Client: The target is a bacterial DUF2185 domain-containing protein: MFGIFKKKEVEWPFDQPKNCAVFTIRQIIEGECPIQVVYHDLEDDGWQFVSNIEYTMEDAKLVGFEEITKIDPTVFEVAKIEPGYHAWRNKVGDKWTITKTPNNWGQIRVMSSKASQIEK

The starting antibody Fv is: VH: QVQLVQSGAEVKKPGASVKVSCKASGYTYDYGSIHWVRQAPGQGLEWIGYISPVGDTTYYNQKFKNRVTMTRDTSTSTAYMELSRLRSEDTAVYYCARNEFDYDDGEYHKEIWGQGTTLTVSS VL: DIQMTQSPSSLSASVGDRVTITCKASQSVSLLGLNSVNWYQQKPGKAPKLLIYAASNLESGVPSRFSGSGSGTDFTLTISPVQAEDFATYYCQQDTSTDVTFGAGTKLELK

Predicted starting complex, target first:
Amino acid sequence: MFGIFKKKEVEWPFDQPKNCAVFTIRQIIEGECPIQVVYHDLEDDGWQFVSNIEYTMEDAKLVGFEEITKIDPTVFEVAKIEPGYHAWRNKVGDKWTITKTPNNWGQIRVMSSKASQIEK
Amino acid sequence: QVQLVQSGAEVKKPGASVKVSCKASGYTYDYGSIHWVRQAPGQGLEWIGYISPVGDTTYYNQKFKNRVTMTRDTSTSTAYMELSRLRSEDTAVYYCARNEFDYDDGEYHKEIWGQGTTLTVSS
Amino acid sequence: DIQMTQSPSSLSASVGDRVTITCKASQSVSLLGLNSVNWYQQKPGKAPKLLIYAASNLESGVPSRFSGSGSGTDFTLTISPVQAEDFATYYCQQDTSTDVTFGAGTKLELK
């Protein structure tokens, strides 16, 4: 068997370094839900990795950028979305649909959870 | 540039099993999912399932859930679909398909399909 | 299981025509704003070819004469103008996370 058919390794394609903090949720970290939505935030060039579920501030996690890519390397496919855009899919391995984020939609869903204060 | 090359035609008796291979030729990244779809003679397309690049998690059409196993070997860039307890209704062309994302240019290339593997199940 | 009822089962057209093929899902395939319907073209003896994904997104290398629309349960593929190479069978597909089904197909024939 040849190990000589080298797989291409993905050169780090994101605009933030590997150790940059990114937003996610407990359900993704714990393997309960797949990554279904990725936001590239306009305000701070930040990145958010979430699911199509309702979540609260108690679910919020900040993790290193590289850690999220080890959980699901298919997020490399969305590395070139511009700030102010998000990507959607139903399941891991689906092609991402990239859409401009309305000024107050995806960011406000996450920020609204933070701004609605911690209810626990 | 990436092609999917499937194993050759199979003739089987009812009750047997078949294992179809789907090999990516050329350089590839490890992160593609593989879908399997079949088409009986003169009929439409039927989805069998897929294998995810994350943890090799499999998702099967409920119709085949207890008879199908999908695996892959990343060291050889080959995916496999095994169908057991074959019936004459399993006679079909079996296709594998894959999204192809080019990490060098950051764009999806067109979805790639294998050439198909003809399975004939006859007594 | 989500059934995809595709119509018509066949139609005849001339080069230059506008044709419309529809699919109706037995329940909504629009999940949280994502319309999970794809359209495929298949010619005899060949593997299917993806044309449209997520209801309205044109696949790479597919001519702009193909377009898709719809939401919820009702989806449409439009070909305008039909070209000689477009005579084929067309399938819609829904691909929610746990259930993927194809329509029965629409054969587009040269009149």

Where do they meet?

Consultant: Structures and outcomes here all come from computer prediction, with no lab measurement. H: and L: mark the antibody's heavy and light chains, target residues have no prefix, and numbering is sequential along each chain.

The heavy chain reaches K7, K8 and V10, the helical patch around P73 and E77, and the loop from N90 to W96. The light chain shares that loop and covers the neighbouring strand residues W88 and T97. Each candidate is built on the best design so far, the incumbent.

Client: Would H:Y31V + H:S33Q + H:D104Q bind less well than the starting design?

Consultant: Yes, far less well in the prediction. Originally H:Y31 rests against V10 and P73, H:S33 grazes G93, and H:D104 forms a salt bridge with K8. The candidate has no reliable pose. Lost ring packing, crowding near G93 and lost charge pairing are all possible causes.

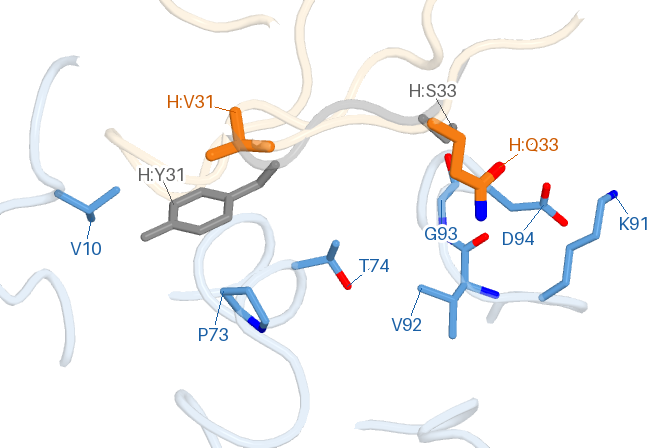
H:Y31V + H:S33Q is overlaid on the earlier pose near V10, P73 and G93, with old side chains gray, new ones orange and target residues blue. Throughout, dashed lines are the polar contacts of just the one model drawn; the text follows the consensus of the predictions, so the two can differ.

Client: What is the expected outcome of L:Y53E + L:D95H + L:T96E?

Consultant: Binding is likely much impaired. Framework residue L:Y53 lies against K95, while in CDR-L3 the backbone of L:D95 hydrogen-bonds to K91 and L:T96 brushes N90. The substitutions remove a ring and rearrange charges beside a charged loop, but without a dependable pose the cause stays open.

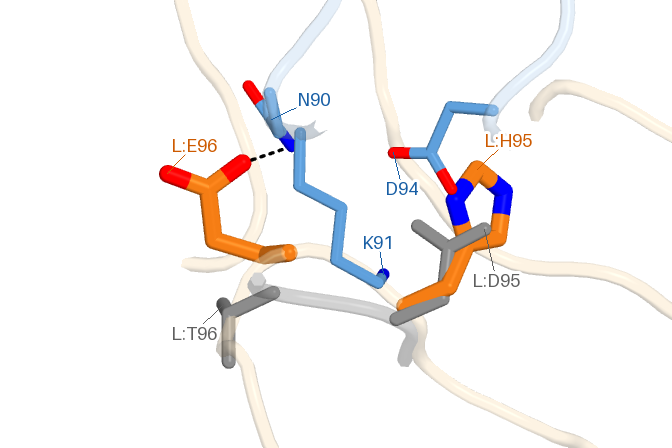
L:D95H + L:T96E is shown beside N90, K91 and D94.

Client: Is binding preserved with H:Y31L + H:F101K?

Consultant: No, predicted binding falls sharply. The H:Y31 ring meets V10 and P73, and H:F101 in CDR-H3 leans on E77. Lysine might seem a natural partner for that glutamate, yet the candidate cannot be placed with confidence. Either ring may supply a fit that its replacement lacks.

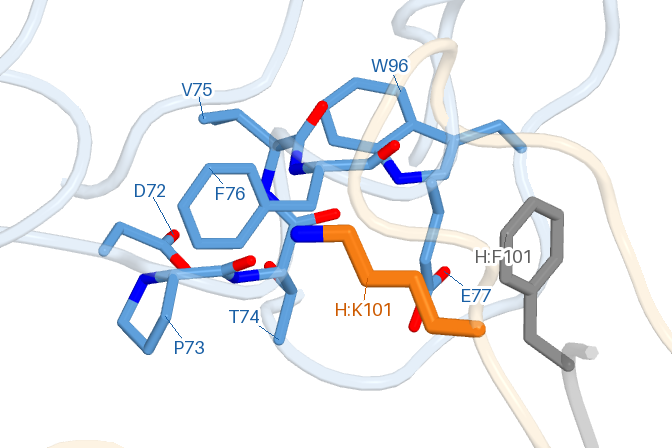
H:F101K is overlaid on the earlier pose near P73, E77 and W96.

Client: Is H:Y31L + H:F101Y + L:Y53V favourable for binding?

Consultant: No, it is predicted to be unfavourable. The position facing E77 stays aromatic, but the rings against P73 and K95 go, and the pose is uncertain. The loss is milder than the previous candidate's, which hints that tyrosine suits H:101 better than lysine, although L:Y53V clouds the comparison.

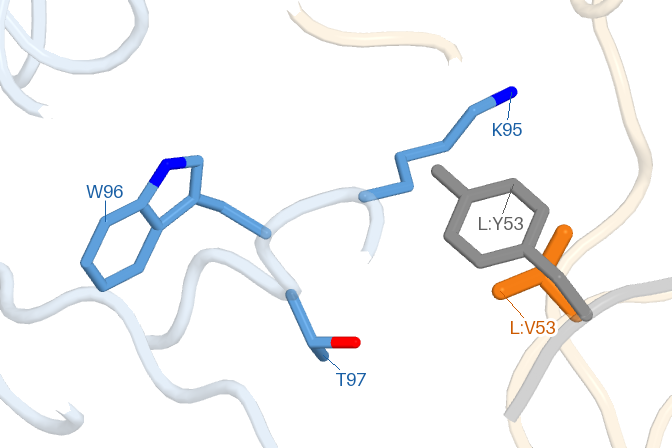
L:Y53V is overlaid on the earlier pose beside K95, W96 and T97.

Client: Would H:Y103E alone bind less well than the incumbent?

Consultant: Yes, less well as modelled. H:Y103 in CDR-H3 lies across V10, F76 and E77, and no trustworthy pose emerges after the substitution. In this setting, glutamate probably gives up useful packing while bringing a negative charge close to E77.

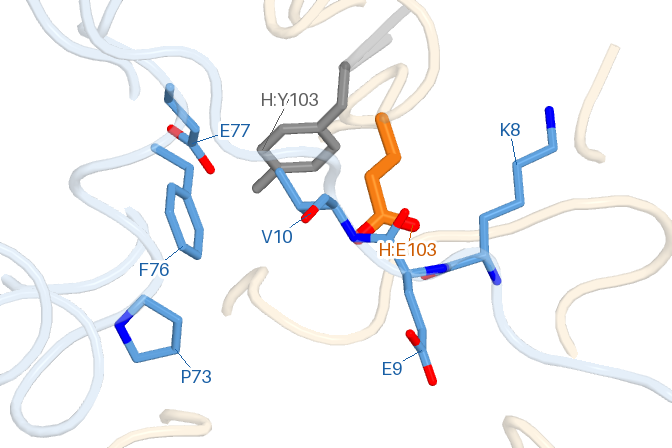
H:Y103E is overlaid on the earlier pose near V10, F76 and E77.

Client: What is expected of L:L32Y + L:Y53S?

Consultant: Binding is likely comparable, so the starting design remains the incumbent. L:L32 in CDR-L1 sits against W88 and L:Y53 against K95, whereas their replacements only skim those partners. Neither original contact appears essential here.

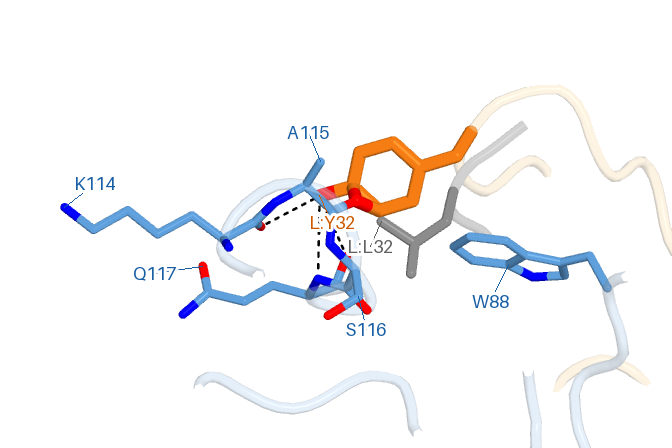
L:L32Y is shown near W88, with the old binder overlaid on the new pose.

Client: Is binding preserved with L:L34F?

Consultant: Preserved and improved, by prediction, and this becomes the incumbent. The CDR-L1 leucine touches R89 and T97, while phenylalanine settles against V37, N52, H86 and W88. A flat ring plausibly fits this partly aromatic surface better. The pose also shifts: H:S33 closes on G93, both H:S33 and H:H35 hydrogen-bond to D94, and H:Y108 loses its packing against E77.

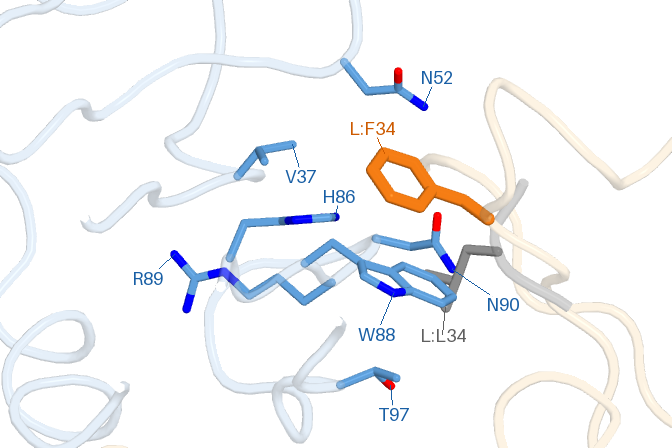
L:L34F is shown with V37, N52, H86, W88, R89 and T97.

Client: Is H:Y108K a favourable substitution?

Consultant: No, it is computed to be strongly unfavourable. H:Y108 in CDR-H3 lies along K95 and W96 and hydrogen-bonds to E77 and the W96 backbone. With lysine there is no convincing pose. It probably cannot replace both ring and hydroxyl, and K95 may repel it.

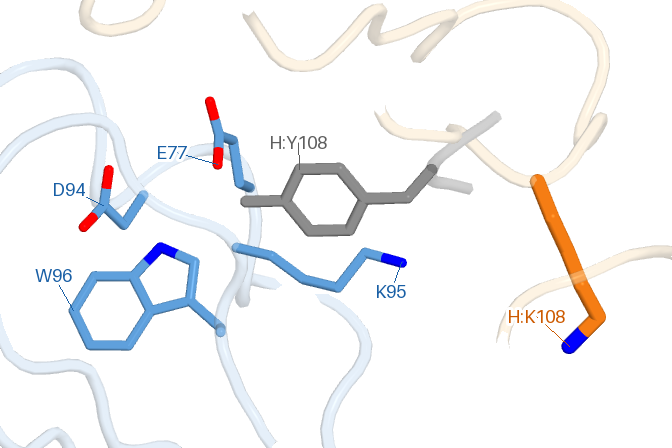
H:Y108K is overlaid on the earlier pose near E77, K95 and W96.

Client: Would L:L32N + L:D99S bind less well than the incumbent?

Consultant: No, it is predicted to bind better, and both substitutions carry forward. L:L32 now only grazes N52, whereas asparagine hydrogen-bonds to it. L:99 has marginal contact with K91 before and after. Elsewhere, H:D30 gains contact with K7 and H:Y31 with V10, while the L:S97 backbone loses its bond to K91. Pairing the amides is an attractive explanation, but neither substitution is tested alone.

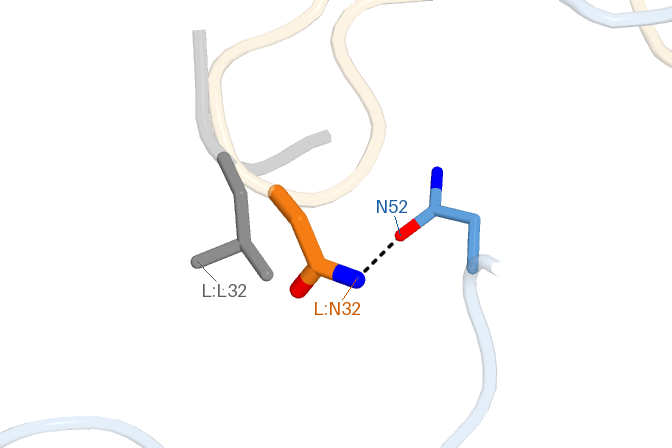
L:L32N is shown beside N52.

Client: What is the expected outcome of H:Y31A + H:S33T + H:V54T?

Consultant: Binding is likely greatly impaired. H:Y31 covers V10 and P73, H:S33 hydrogen-bonds to D94 and the G93 backbone, and H:V54 in CDR-H2 meets D72 and V92. The candidate's placement is unresolved. Alanine removes a ring, threonine may crowd the serine's spot, and H:54 becomes more polar, so any of them could contribute.

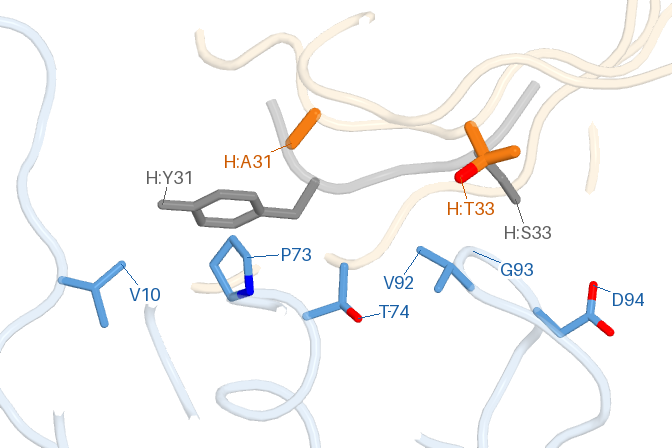
H:Y31A + H:S33T is shown with V10, P73, G93 and D94.

Client: Does L:D95Q preserve binding?

Consultant: No, modelled binding is greatly reduced. L:D95 sits near the like-charged D94, but makes a salt bridge with K91 and a backbone hydrogen bond to N90. Glutamine offers just a hydrogen bond to K91. The bonds from H:S33 and H:H35 to D94 also vanish, as does L:Y53's contact with T97. Pairing with K91 apparently outweighs any repulsion and may position the loop for both chains.

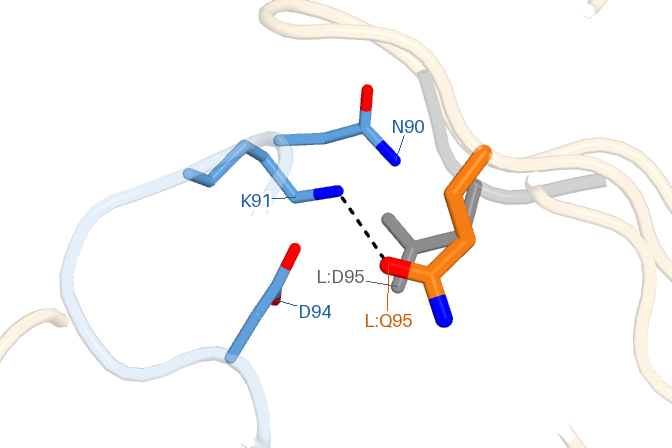
L:D95Q is shown with N90, K91 and D94.

Client: Is H:G32R + H:Y50F + H:Y103W favourable?

Consultant: It is neutral in the prediction, so the incumbent stays. H:G32 hardly reaches G93, while arginine bonds to its backbone and forms a salt bridge with E77. H:F50 keeps the K91 contact but lacks the hydroxyl that bonds to the V92 backbone. H:W103 covers V10, F76 and E77 as tyrosine does. Meanwhile H:Y27 gains F5, H:Y29 moves from K8 and V10 to E77, and H:D30 leaves K7. Gains and losses may cancel.

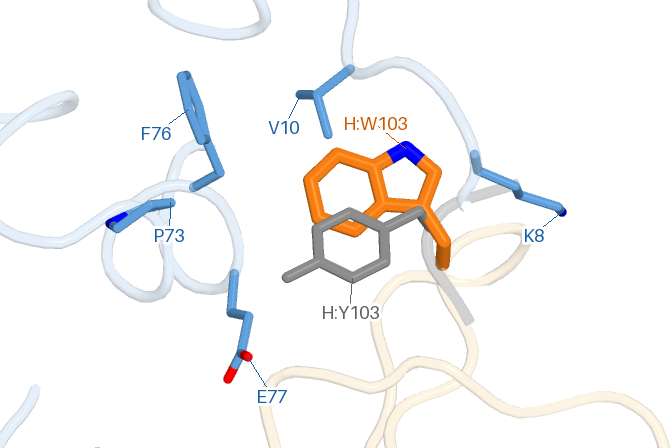
H:Y103W is shown with V10, F76 and E77.

Client: Would H:T28K + H:F101M + L:F34Y bind less well?

Consultant: Yes, far less well as computed, and in a different pose. H:T28 touches K8 and shares a backbone hydrogen bond with it, while lysine finds no lasting partner. H:M101 keeps E77 and adds I98. L:Y34 retains W88 but loses V37, N52, H86 and W105. Its hydroxyl may fit that surface poorly, though the other substitutions could also drive the rearrangement.

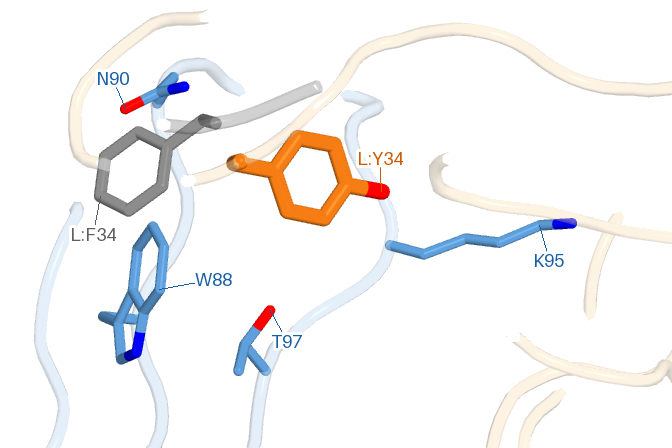
L:F34Y is shown near W88, N90 and T97, with the old binder overlaid on the new pose.

Client: What is expected of H:Y27V + H:Y103E + L:V100T?

Consultant: Binding is likely improved, and this becomes the incumbent. In CDR-L3, L:T100 hydrogen-bonds to K91, which valine only brushes. H:27 has no stable contact either way. H:E103 gives up V10, F76 and E77 and merely grazes M1. As the pose shifts, H:D30 leaves K7, and H:Y29 trades K8 and V10 for packing against F5 and E77 and a hydrogen bond to E77.

Since H:Y103E alone is predicted to hurt the starting design, its effect may depend on context, or its companions may outweigh its cost.

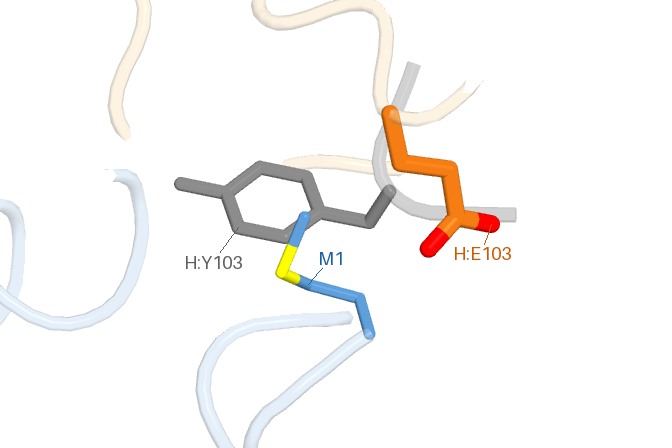
H:Y103E is shown near M1, with the old binder overlaid on the new pose.

Client: Is binding preserved with L:F34L?

Consultant: No, it is predicted to drop steeply. Restoring leucine removes the ring lying against V37, N52, H86 and W88, and leaves no reliable pose. Hydrophobicity alone seems insufficient here.

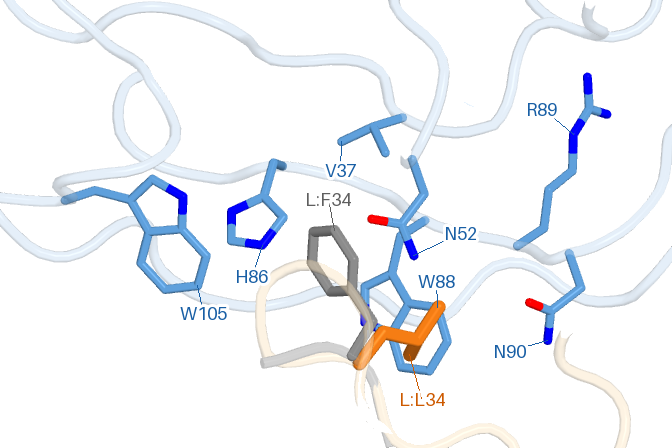
L:F34L is overlaid on the earlier pose among V37, N52, H86 and W88.

Client: Is L:F34A favourable?

Consultant: No, it is modelled as highly unfavourable. Alanine loses the ring's packing and only skims N52 and N90. The antibody shifts, with H:S33 bonding to the V92 backbone and H:V54 reaching G31, while H:Y29 loses F5 and E77. This suggests that the phenylalanine helps set the position of both chains.

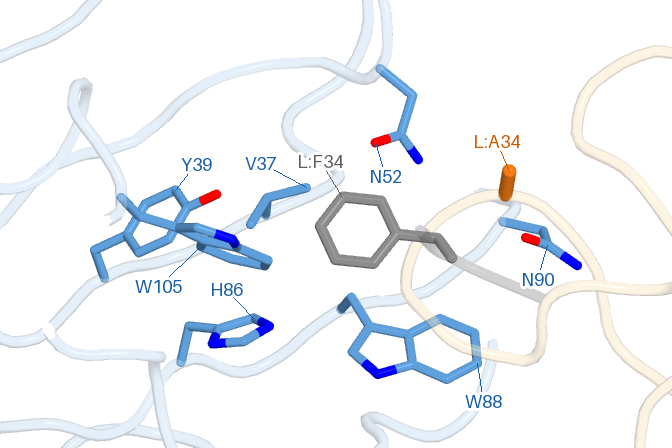
L:F34A is shown with V37, N52, H86, W88 and N90.

Client: Would H:N99D + H:H109D + L:T96S bind less well?

Consultant: Yes, predicted binding is far weaker. In CDR-H3, H:N99 hydrogen-bonds to D94, while H:H109 bonds to E77 and K95 and nestles against D94, K95 and W96. Neither aspartate holds a steady contact, plausibly because E77 and D94 repel them. L:S96 keeps the backbone bond to K91, making it the less likely cause. The shifted pose also separates H:Y29 from F5, loosens H:H35 against D94 and breaks H:Y50's bond to V92.

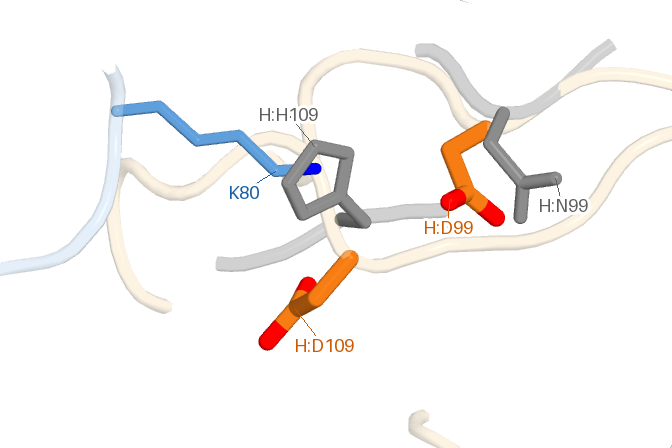
H:N99D + H:H109D is shown with K80, with the old binder overlaid on the new pose.

Client: Which design is best overall?

Consultant: It carries H:Y27V + H:Y103E + L:L32N + L:L34F + L:D99S + L:V100T. It is predicted to bind far better than the start, with a confidently modelled interface.

Its sequence is: VH: QVQLVQSGAEVKKPGASVKVSCKASGVTYDYGSIHWVRQAPGQGLEWIGYISPVGDTTYYNQKFKNRVTMTRDTSTSTAYMELSRLRSEDTAVYYCARNEFDEDDGEYHKEIWGQGTTLTVSS VL: DIQMTQSPSSLSASVGDRVTITCKASQSVSLNGFNSVNWYQQKPGKAPKLLIYAASNLESGVPSRFSGSGSGTDFTLTISPVQAEDFATYYCQQDTSTSTTFGAGTKLELK

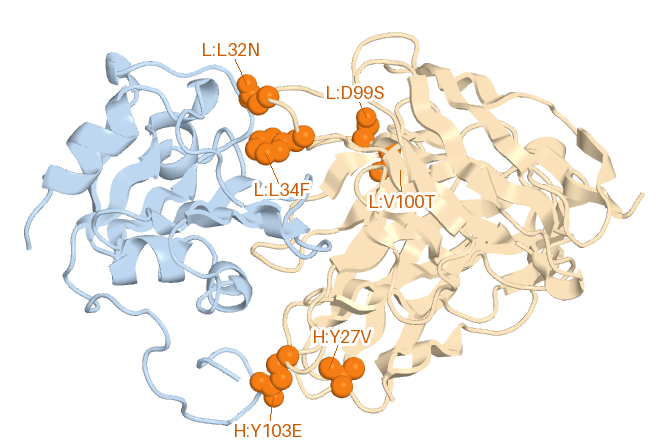
The whole final complex shows the target in pale blue, the binder in pale orange and side chains that differ from the start as orange spheres.

Client: What does this target want from a binder?

Consultant: The predictions most clearly favour phenylalanine at L:34 against V37, N52, H86 and W88, and aspartate at L:95 paired with K91. Tyrosine is also strongly preferred to lysine at H:108.

Around the target's loop, they favour compact hydrogen-bonding side chains: H:S33, H:H35 and H:N99 facing D94, H:H109 between D94 and E77, and L:T100 at K91. L:N32 plays a similar part at N52, while the rings of H:Y29, H:Y31 and H:F101 cover the patch from P73 to E77. These preferences rest on contacts and combined substitutions, so they are less certain.

The predictions argue against leucine or alanine at L:34, against neutralising L:D95 and, more tentatively, against acids at H:99 and H:109. Lysine near E77 is no shortcut either: both candidates that swap a ring there for lysine are expected to bind much more weakly.